A tyrosine on a helix of the transcription antitermination protein NusB, from Candidatus Coatesbacteria, marks the site addressed here by a 92-residue minibinder. The site also offers glutamines, aliphatic side chains and a few acidic residues.

Target sequence: MTRRRLARESALQMLYQAELAGADGVRESYWSTRFPHPEVVEFADRLVERYFADPERIDGLVRENLENYRLERLGHIERALLRAALAEMLEGETPARVVIDEAVEIGRDYAGEEAVAIVNAVLDRAARKLGLL

Starting binder sequence: RQELIRKFQDFLAMHRRRIPHIIKDPDKAEEASRYVDRMSELAKRAAEGDDEALYEILEVVGEAEEGLPSVGSKELDLLLNTTRGIVYMIMA

The two are predicted to dock like this:
């Protein structure tokens, strides 16, 4: 597993925990039992921090690219994944196609084949709307 | 504190329902189910004020990590990692 993949998975897990239990202390809690390369921590924390810097913008991008009742039915894993992926996409360092491909693979691993279509569709639409594809 | 324990109970129930869908080996699915059922019973005790139950949940997580490494499920890993994180937040 690459350092970037491990970092993206870590951001997913931190955002997932934060949605369920609150954002305060999530980084400290998550990293307290882990000792990955510092680059993994820096990358993952940057994604989580970017989401929390403007959650309404990122959640709005998810909502704009889903019908209203689909957002209510979006699983917690898919939501956390989309939040992490959009945070990376808006950062602008990683090509959007790479962000999308990584998110699809992570979604398959954490939420199953059912997640693949919705994760790909939302991120592809958001990337096109942002002019990144 | 009590709100967080209730959210944790809901989280365990949600993942409990997912186990038959994410673990194909029926013996391993049954084993994972037993771990989650034990954690749910302990969460109920924690909600009733038994703080020792929180430490017991962490022991169950460790047992599951040792007993289920052959499953290879990322969703199971997420369940166990998030359980540990939430329990630490409750204890803080």

All structures and effects on binding described here are computed, and none has been measured.

The binder starts with its first and fourth helices against the target, and its Phe11, His15, Leu78 and Thr82 gather around that tyrosine, target Tyr16. Each trial edits the running best, initially the starting binder, and is compared with it.

## Trial 1: N81Y and M89A

Binder Asn81 hydrogen-bonds to target Gln13 and Arg34, and binder Met89 rests on target Ala21. Replacing both is predicted to be very harmful. Tyr81 lies against target Gln13, Gln17 and Tyr30 and bonds to Gln17, but both original hydrogen bonds disappear, and Ala89 hardly reaches Ala21. The new contacts apparently cannot make up for the old.

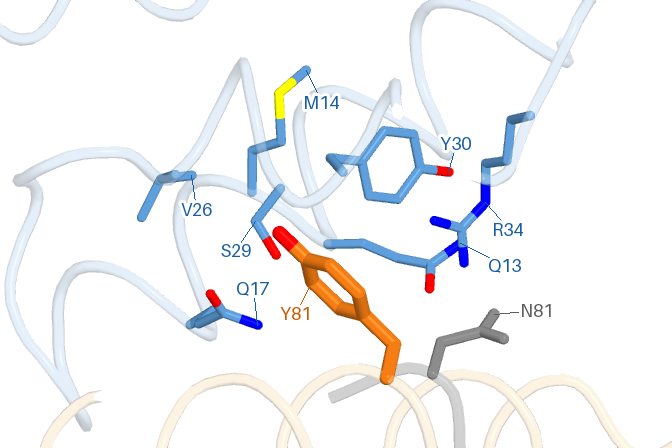
N81Y near target Gln13, Gln17 and Arg34, with the old side chain gray, the new one orange and target residues blue. The close-ups each come from a single predicted structure, whose polar contacts are dashed; some don't hold up in repeat predictions, and the text doesn't count them.

## Trial 2: R18T and K74H

Binder Arg18 only grazes target Ala111, whereas Lys74 forms a salt bridge with target Glu9 and lies against Asp109 and Tyr110. The variant comes out far behind in the prediction. Thr18 has no stable contact, and His74 keeps the packing without the bridge. A shorter, mostly neutral histidine probably suits this acidic patch less well, though R18T may contribute.

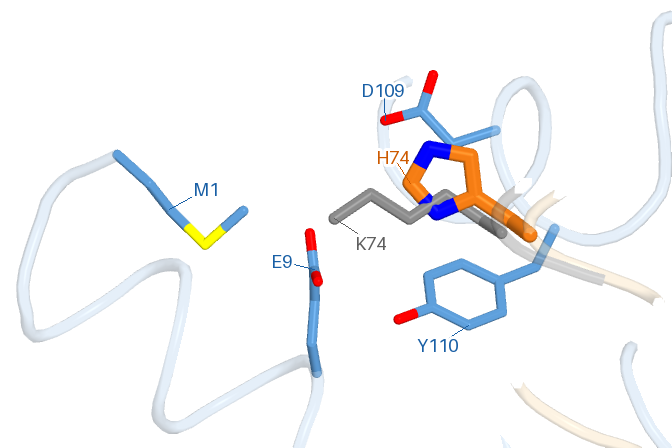
K74H beside target Glu9, Asp109 and Tyr110.

## Trial 3: K74R and I86S

These edits replace binder Lys74, the partner of target Glu9, and binder Ile86, which sits against target Leu20. The pair underperforms in silico. Arg74 preserves the bridge and packing and adds a hydrogen bond to target Tyr110, while Ser86 loses Leu20. Lost hydrophobic contact is a plausible cause, as is repulsion from binder Arg84, now close to target Arg34.

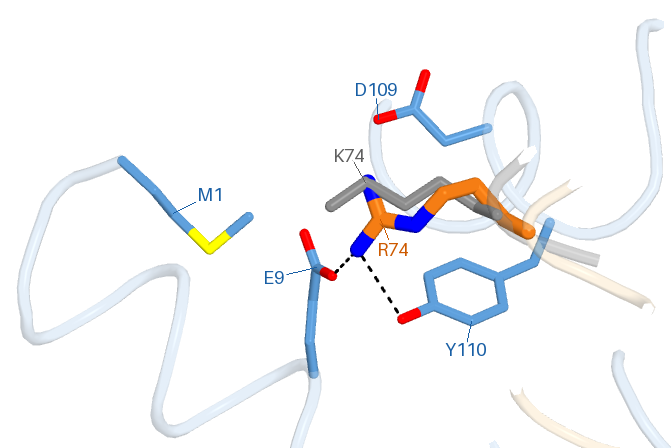
K74R with target Glu9, Asp109 and Tyr110.

## Trial 4: K74W and G85I

Bulky side chains replace binder Lys74, at target Glu9, and binder Gly85, which brushes target Gln17 and Ser29. The change is predicted to be severely damaging. The variant cannot be placed reliably on the target, so its contacts are unknown. Tryptophan cannot form a salt bridge, and isoleucine may crowd the spot where glycine lets the helix approach.

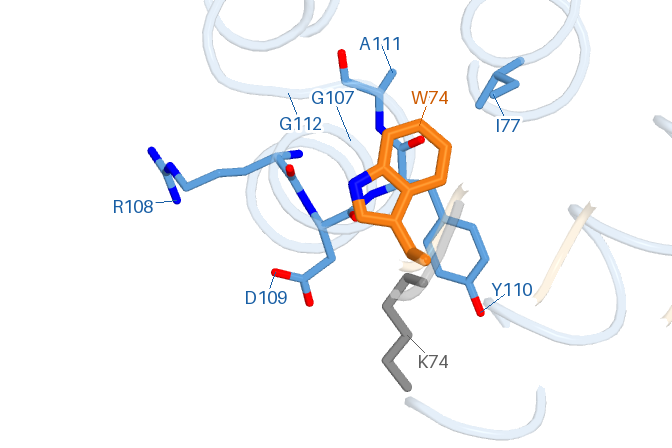
K74W, with the variant laid onto the earlier design's pose, near target Asp109 and Tyr110.

## Trial 5: K74M and Y88T

Binder Lys74 pairs with target Glu9, while binder Tyr88 skims target Ser29, Ser32 and Thr33. In silico, the edited binder underperforms by a wide margin. Met74 still lies along target Asp109 and Tyr110 but has no charge to offer Glu9, and Thr88 just reaches Ser29. This suggests that packing alone is insufficient at position 74, although Y88T could share the blame.

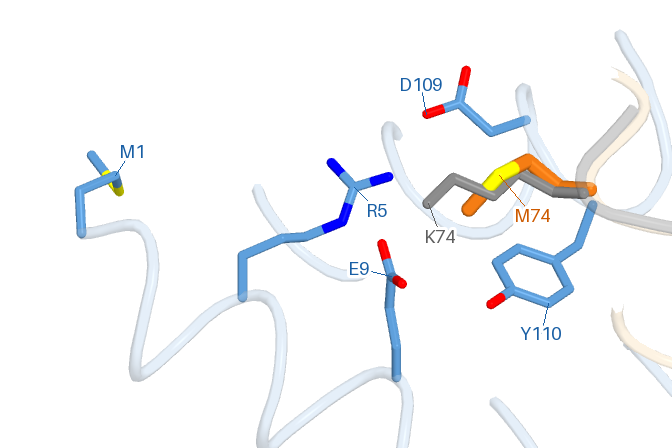
K74M among target Glu9, Asp109 and Tyr110.

## Trial 6: K7I and G85A

Both binder residues make only glancing contact, Lys7 with target Leu20 and Gly85 with target Gln17 and Ser29. The prediction puts this variant far behind. Ile7 stays marginal, Ala85 presses on Gln17, and binder Arg18 gains a hydrogen bond to the backbone of target Ala111. These contacts do not explain the loss, though room at position 85 may be tight.

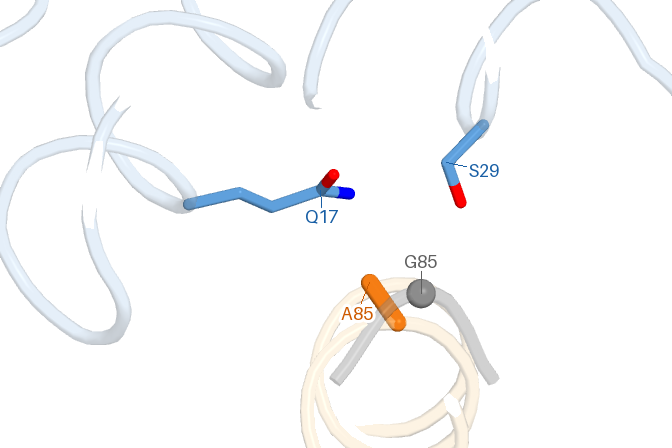
G85A facing target Gln17 and Ser29.

## Trial 7: K74D and E75Y

Binder Lys74 bridges to target Glu9, and its neighbour Glu75 leans on target Ile77. Together the edits are predicted to be harmful. Asp74 brings negative charge close to target Glu9 and Asp109. Tyr75 covers target Ile77 and Tyr110, and binder Arg18 gains a salt bridge with target Glu78. Such gains may partly offset the repulsion.

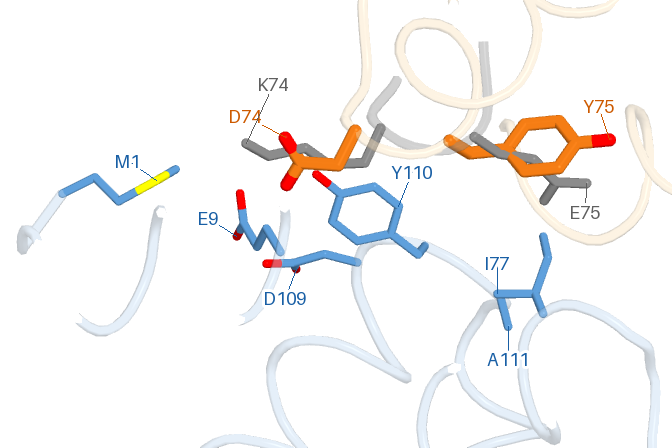
K74D and E75Y near target Glu9, Ile77, Asp109 and Tyr110.

## Trial 8: G85N and Y88L

Binder Gly85 lightly touches target Gln17 and Ser29, and Tyr88 does the same at target Ser29, Ser32 and Thr33. This combination comes out behind in the prediction. Asn85 packs against both of glycine's neighbours and hydrogen-bonds to Gln17, while Leu88 remains peripheral. Binder Asn81 loses its bond to target Arg34, so the new polar contact may come at the expense of a more useful one.

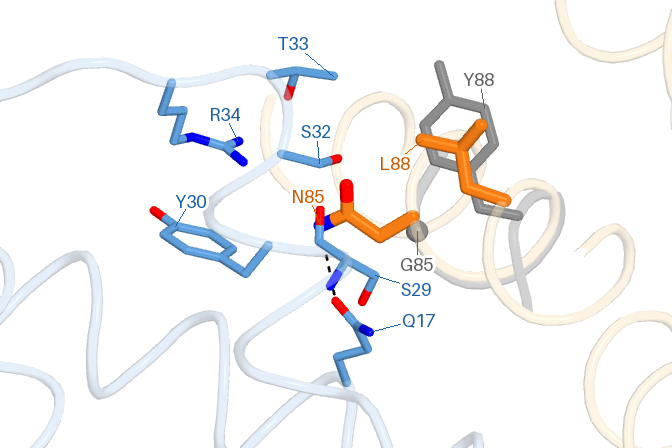
G85N and Y88L beside target Gln17, Ser29, Ser32 and Thr33.

## Trial 9: F11K and H15R

On the binder's first helix, Phe11 covers target Tyr16 and Leu20, and His15 hydrogen-bonds to Tyr16. The variant underperforms badly in silico. Arg15 keeps a bond to Tyr16, while Lys11 retains Leu20, leaves Tyr16 and bonds to target His76. Placing two positive charges against a largely nonpolar patch is probably costly, since charged groups prefer water.

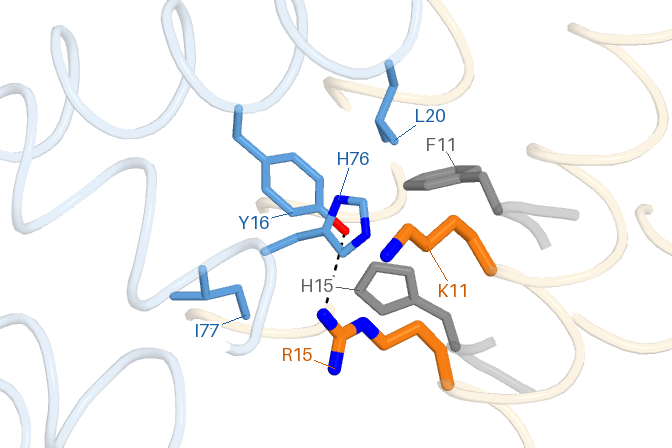
F11K and H15R around target Tyr16, Leu20 and His76.

## Trial 10: T83A and Y88L

Binder Thr83 has no lasting target contact, and Tyr88 sits at the fringe of target Ser29, Ser32 and Thr33. The pair is predicted to be advantageous, and both edits enter the running best.

Neither new residue adds a contact, but the first helix shifts its own: binder Lys7, Met14 and His15 gain packing against target Ala21, Leu20 and Tyr16 respectively, while binder Phe11 leaves Tyr16. Alanine and leucine both favor helices, so the benefit may be indirect. Y88L also appeared in trial 8, and neither trial isolates its effect.

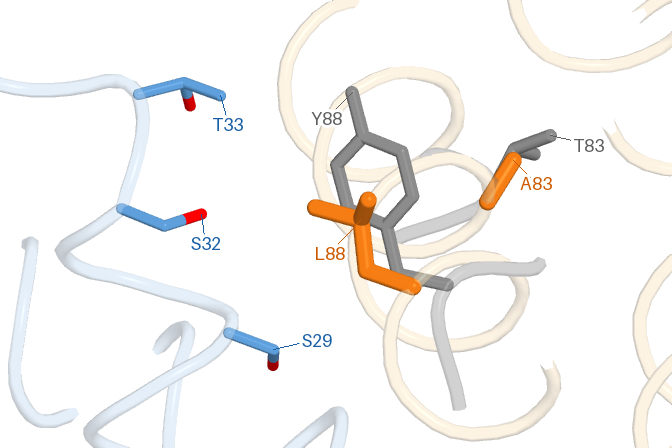
Y88L and T83A with target Ser29, Ser32 and Thr33.

## Trial 11: L78P and M89R

Binder Leu78 nestles among target Gln13, Tyr16, Ile77 and Tyr110, and binder Met89 now rests on target Gln17. The result falls far behind the new running best in the prediction. Arg89 hydrogen-bonds to Gln17 and the backbone of target Ala21, Gly22 and Asp24. However, Pro78 loses Gln13, as does binder Asn81, and binder Glu75 leaves Ile77. Proline likely distorts the fourth helix, outweighing anything arginine adds.

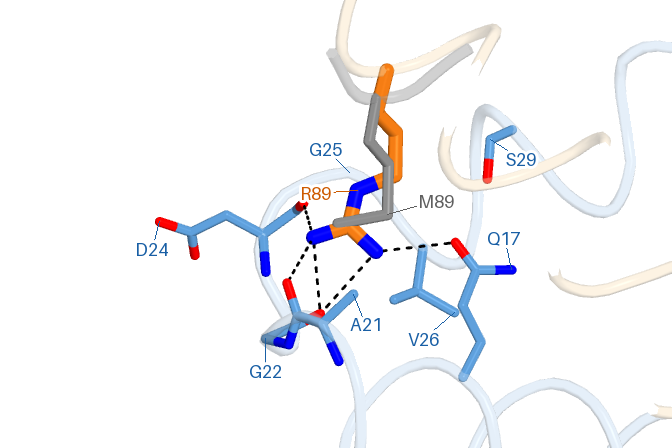
M89R near target Gln17, Ala21, Gly22 and Asp24.

## Trial 12: F11M and K74M

Methionine replaces both binder Phe11, which lies on target Leu20, and binder Lys74, which pairs with target Glu9. The edits are predicted to be damaging. Met11 scarcely meets Leu20, and Met74 again keeps its packing without the salt bridge. Either loss could account for the result, and binder Arg84 also nears the like-charged target Arg34.

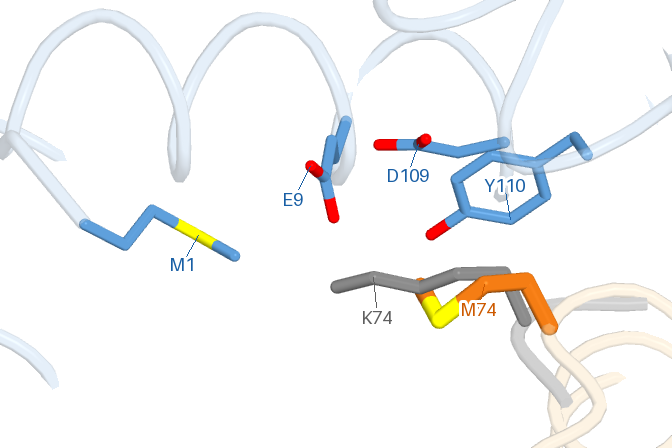
K74M next to target Glu9, Asp109 and Tyr110.

## Trial 13: K7D and I86A

In the running best, binder Lys7 and Ile86 both sit against target Ala21. Their replacement underperforms heavily in silico. Asp7 and Ala86 make only faint contact there, although binder Met89 gains target Gly22. The shorter side chains probably leave this nonpolar spot poorly covered.

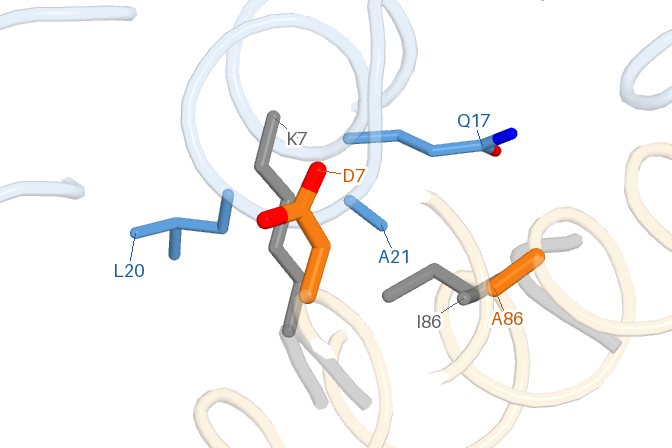
K7D and I86A by target Gln17, Leu20 and Ala21.

## Trial 14: R1N and H15A

Binder Arg1 makes no persistent target contact, while His15 both hydrogen-bonds to and packs against target Tyr16. The variant comes out ahead in the prediction and becomes the running best. Neither new residue holds a target contact, and binder Met14 loses target Leu20 and His76, so the contacts do not explain the gain. Alanine may steady the helix or spare the burial of a polar group, but R1N could also contribute.

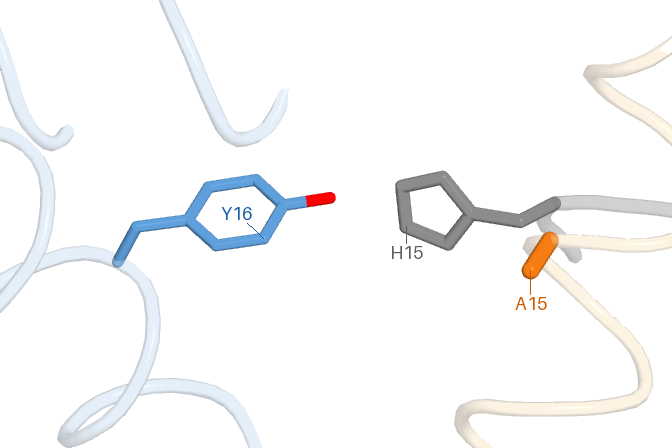
H15A opposite target Tyr16.

## Trial 15: L78D and T82F

Binder Leu78 contacts target Gln13, Tyr16, Ile77 and Tyr110, and Thr82, one turn along, meets target Tyr16 and Gln17. These edits are predicted to be highly damaging. No dependable model of the complex emerges. Burying a charge among nonpolar side chains is a likely problem, and phenylalanine may be too large for threonine's place.

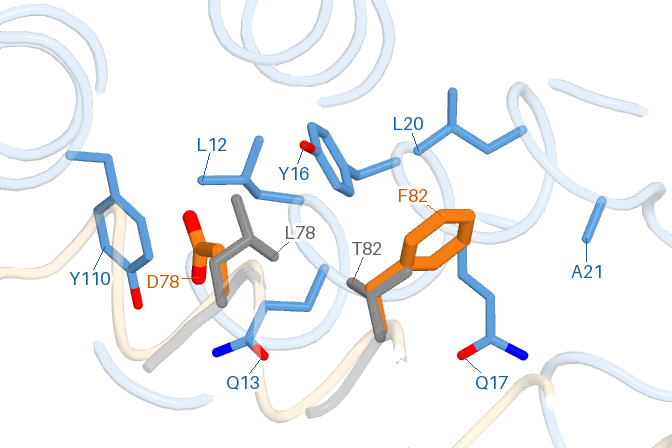
L78D and T82F, with the variant laid onto the earlier design's pose, near target Gln13, Tyr16, Gln17 and Tyr110.

## Trial 16: L4P and L78N

Binder Leu4 touches target Ala21, and binder Leu78 fills the space between target Gln13, Tyr16, Ile77 and Tyr110. In the prediction, the variant ends up far behind. Pro4 loses its contact, Asn78 keeps only the two tyrosines, and binder Glu75 slips off Ile77. Polar asparagine seems a poor substitute for leucine here, and proline may also disturb the first helix.

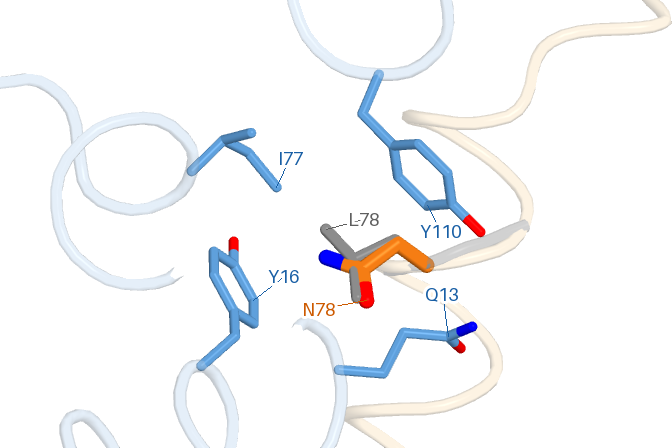
L78N among target Gln13, Tyr16, Ile77 and Tyr110.

## What the target wants

The best design overall comes from trial 14 and carries R1N, H15A, T83A and Y88L. It far outperforms the start in silico, with a confidently predicted interface.

Final binder sequence: NQELIRKFQDFLAMARRRIPHIIKDPDKAEEASRYVDRMSELAKRAAEGDDEALYEILEVVGEAEEGLPSVGSKELDLLLNTARGIVLMIMA

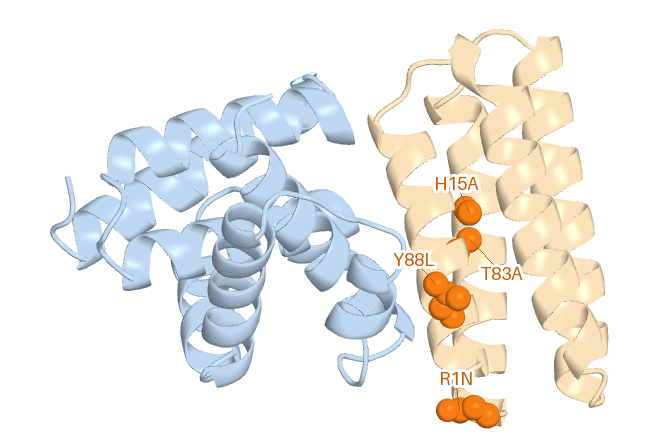
The whole final complex, with the target pale blue, the binder pale orange and side chains that differ from the start as orange spheres.

Because the edits came in pairs, preferences at single positions are inferences. The predictions favor an interface carried by the binder's fourth helix: a long, positive side chain at 74 for target Glu9, hydrophobic leucine at 78 among target Tyr16, Ile77 and Tyr110, and asparagine at 81 bonding to target Gln13 and Arg34. Compact binder Thr82 sits on target Tyr16 and Gln17, and binder Gly85 makes backbone hydrogen bonds with target Gln17 and Ser29.

They also favor covering target Leu20 and Ala21 with sizeable nonpolar surfaces, supplied by binder Leu4, Phe11, Ile86, Met89 and presumably the aliphatic stem of Lys7. Helix-forming residues suit binder positions 15, 83 and 88, which need little or no target contact. The predictions disfavor neutral or acidic residues at 74, polar residues at 78, added bulk at 85, shorter side chains at 86, charge at 11 and proline in either contact helix.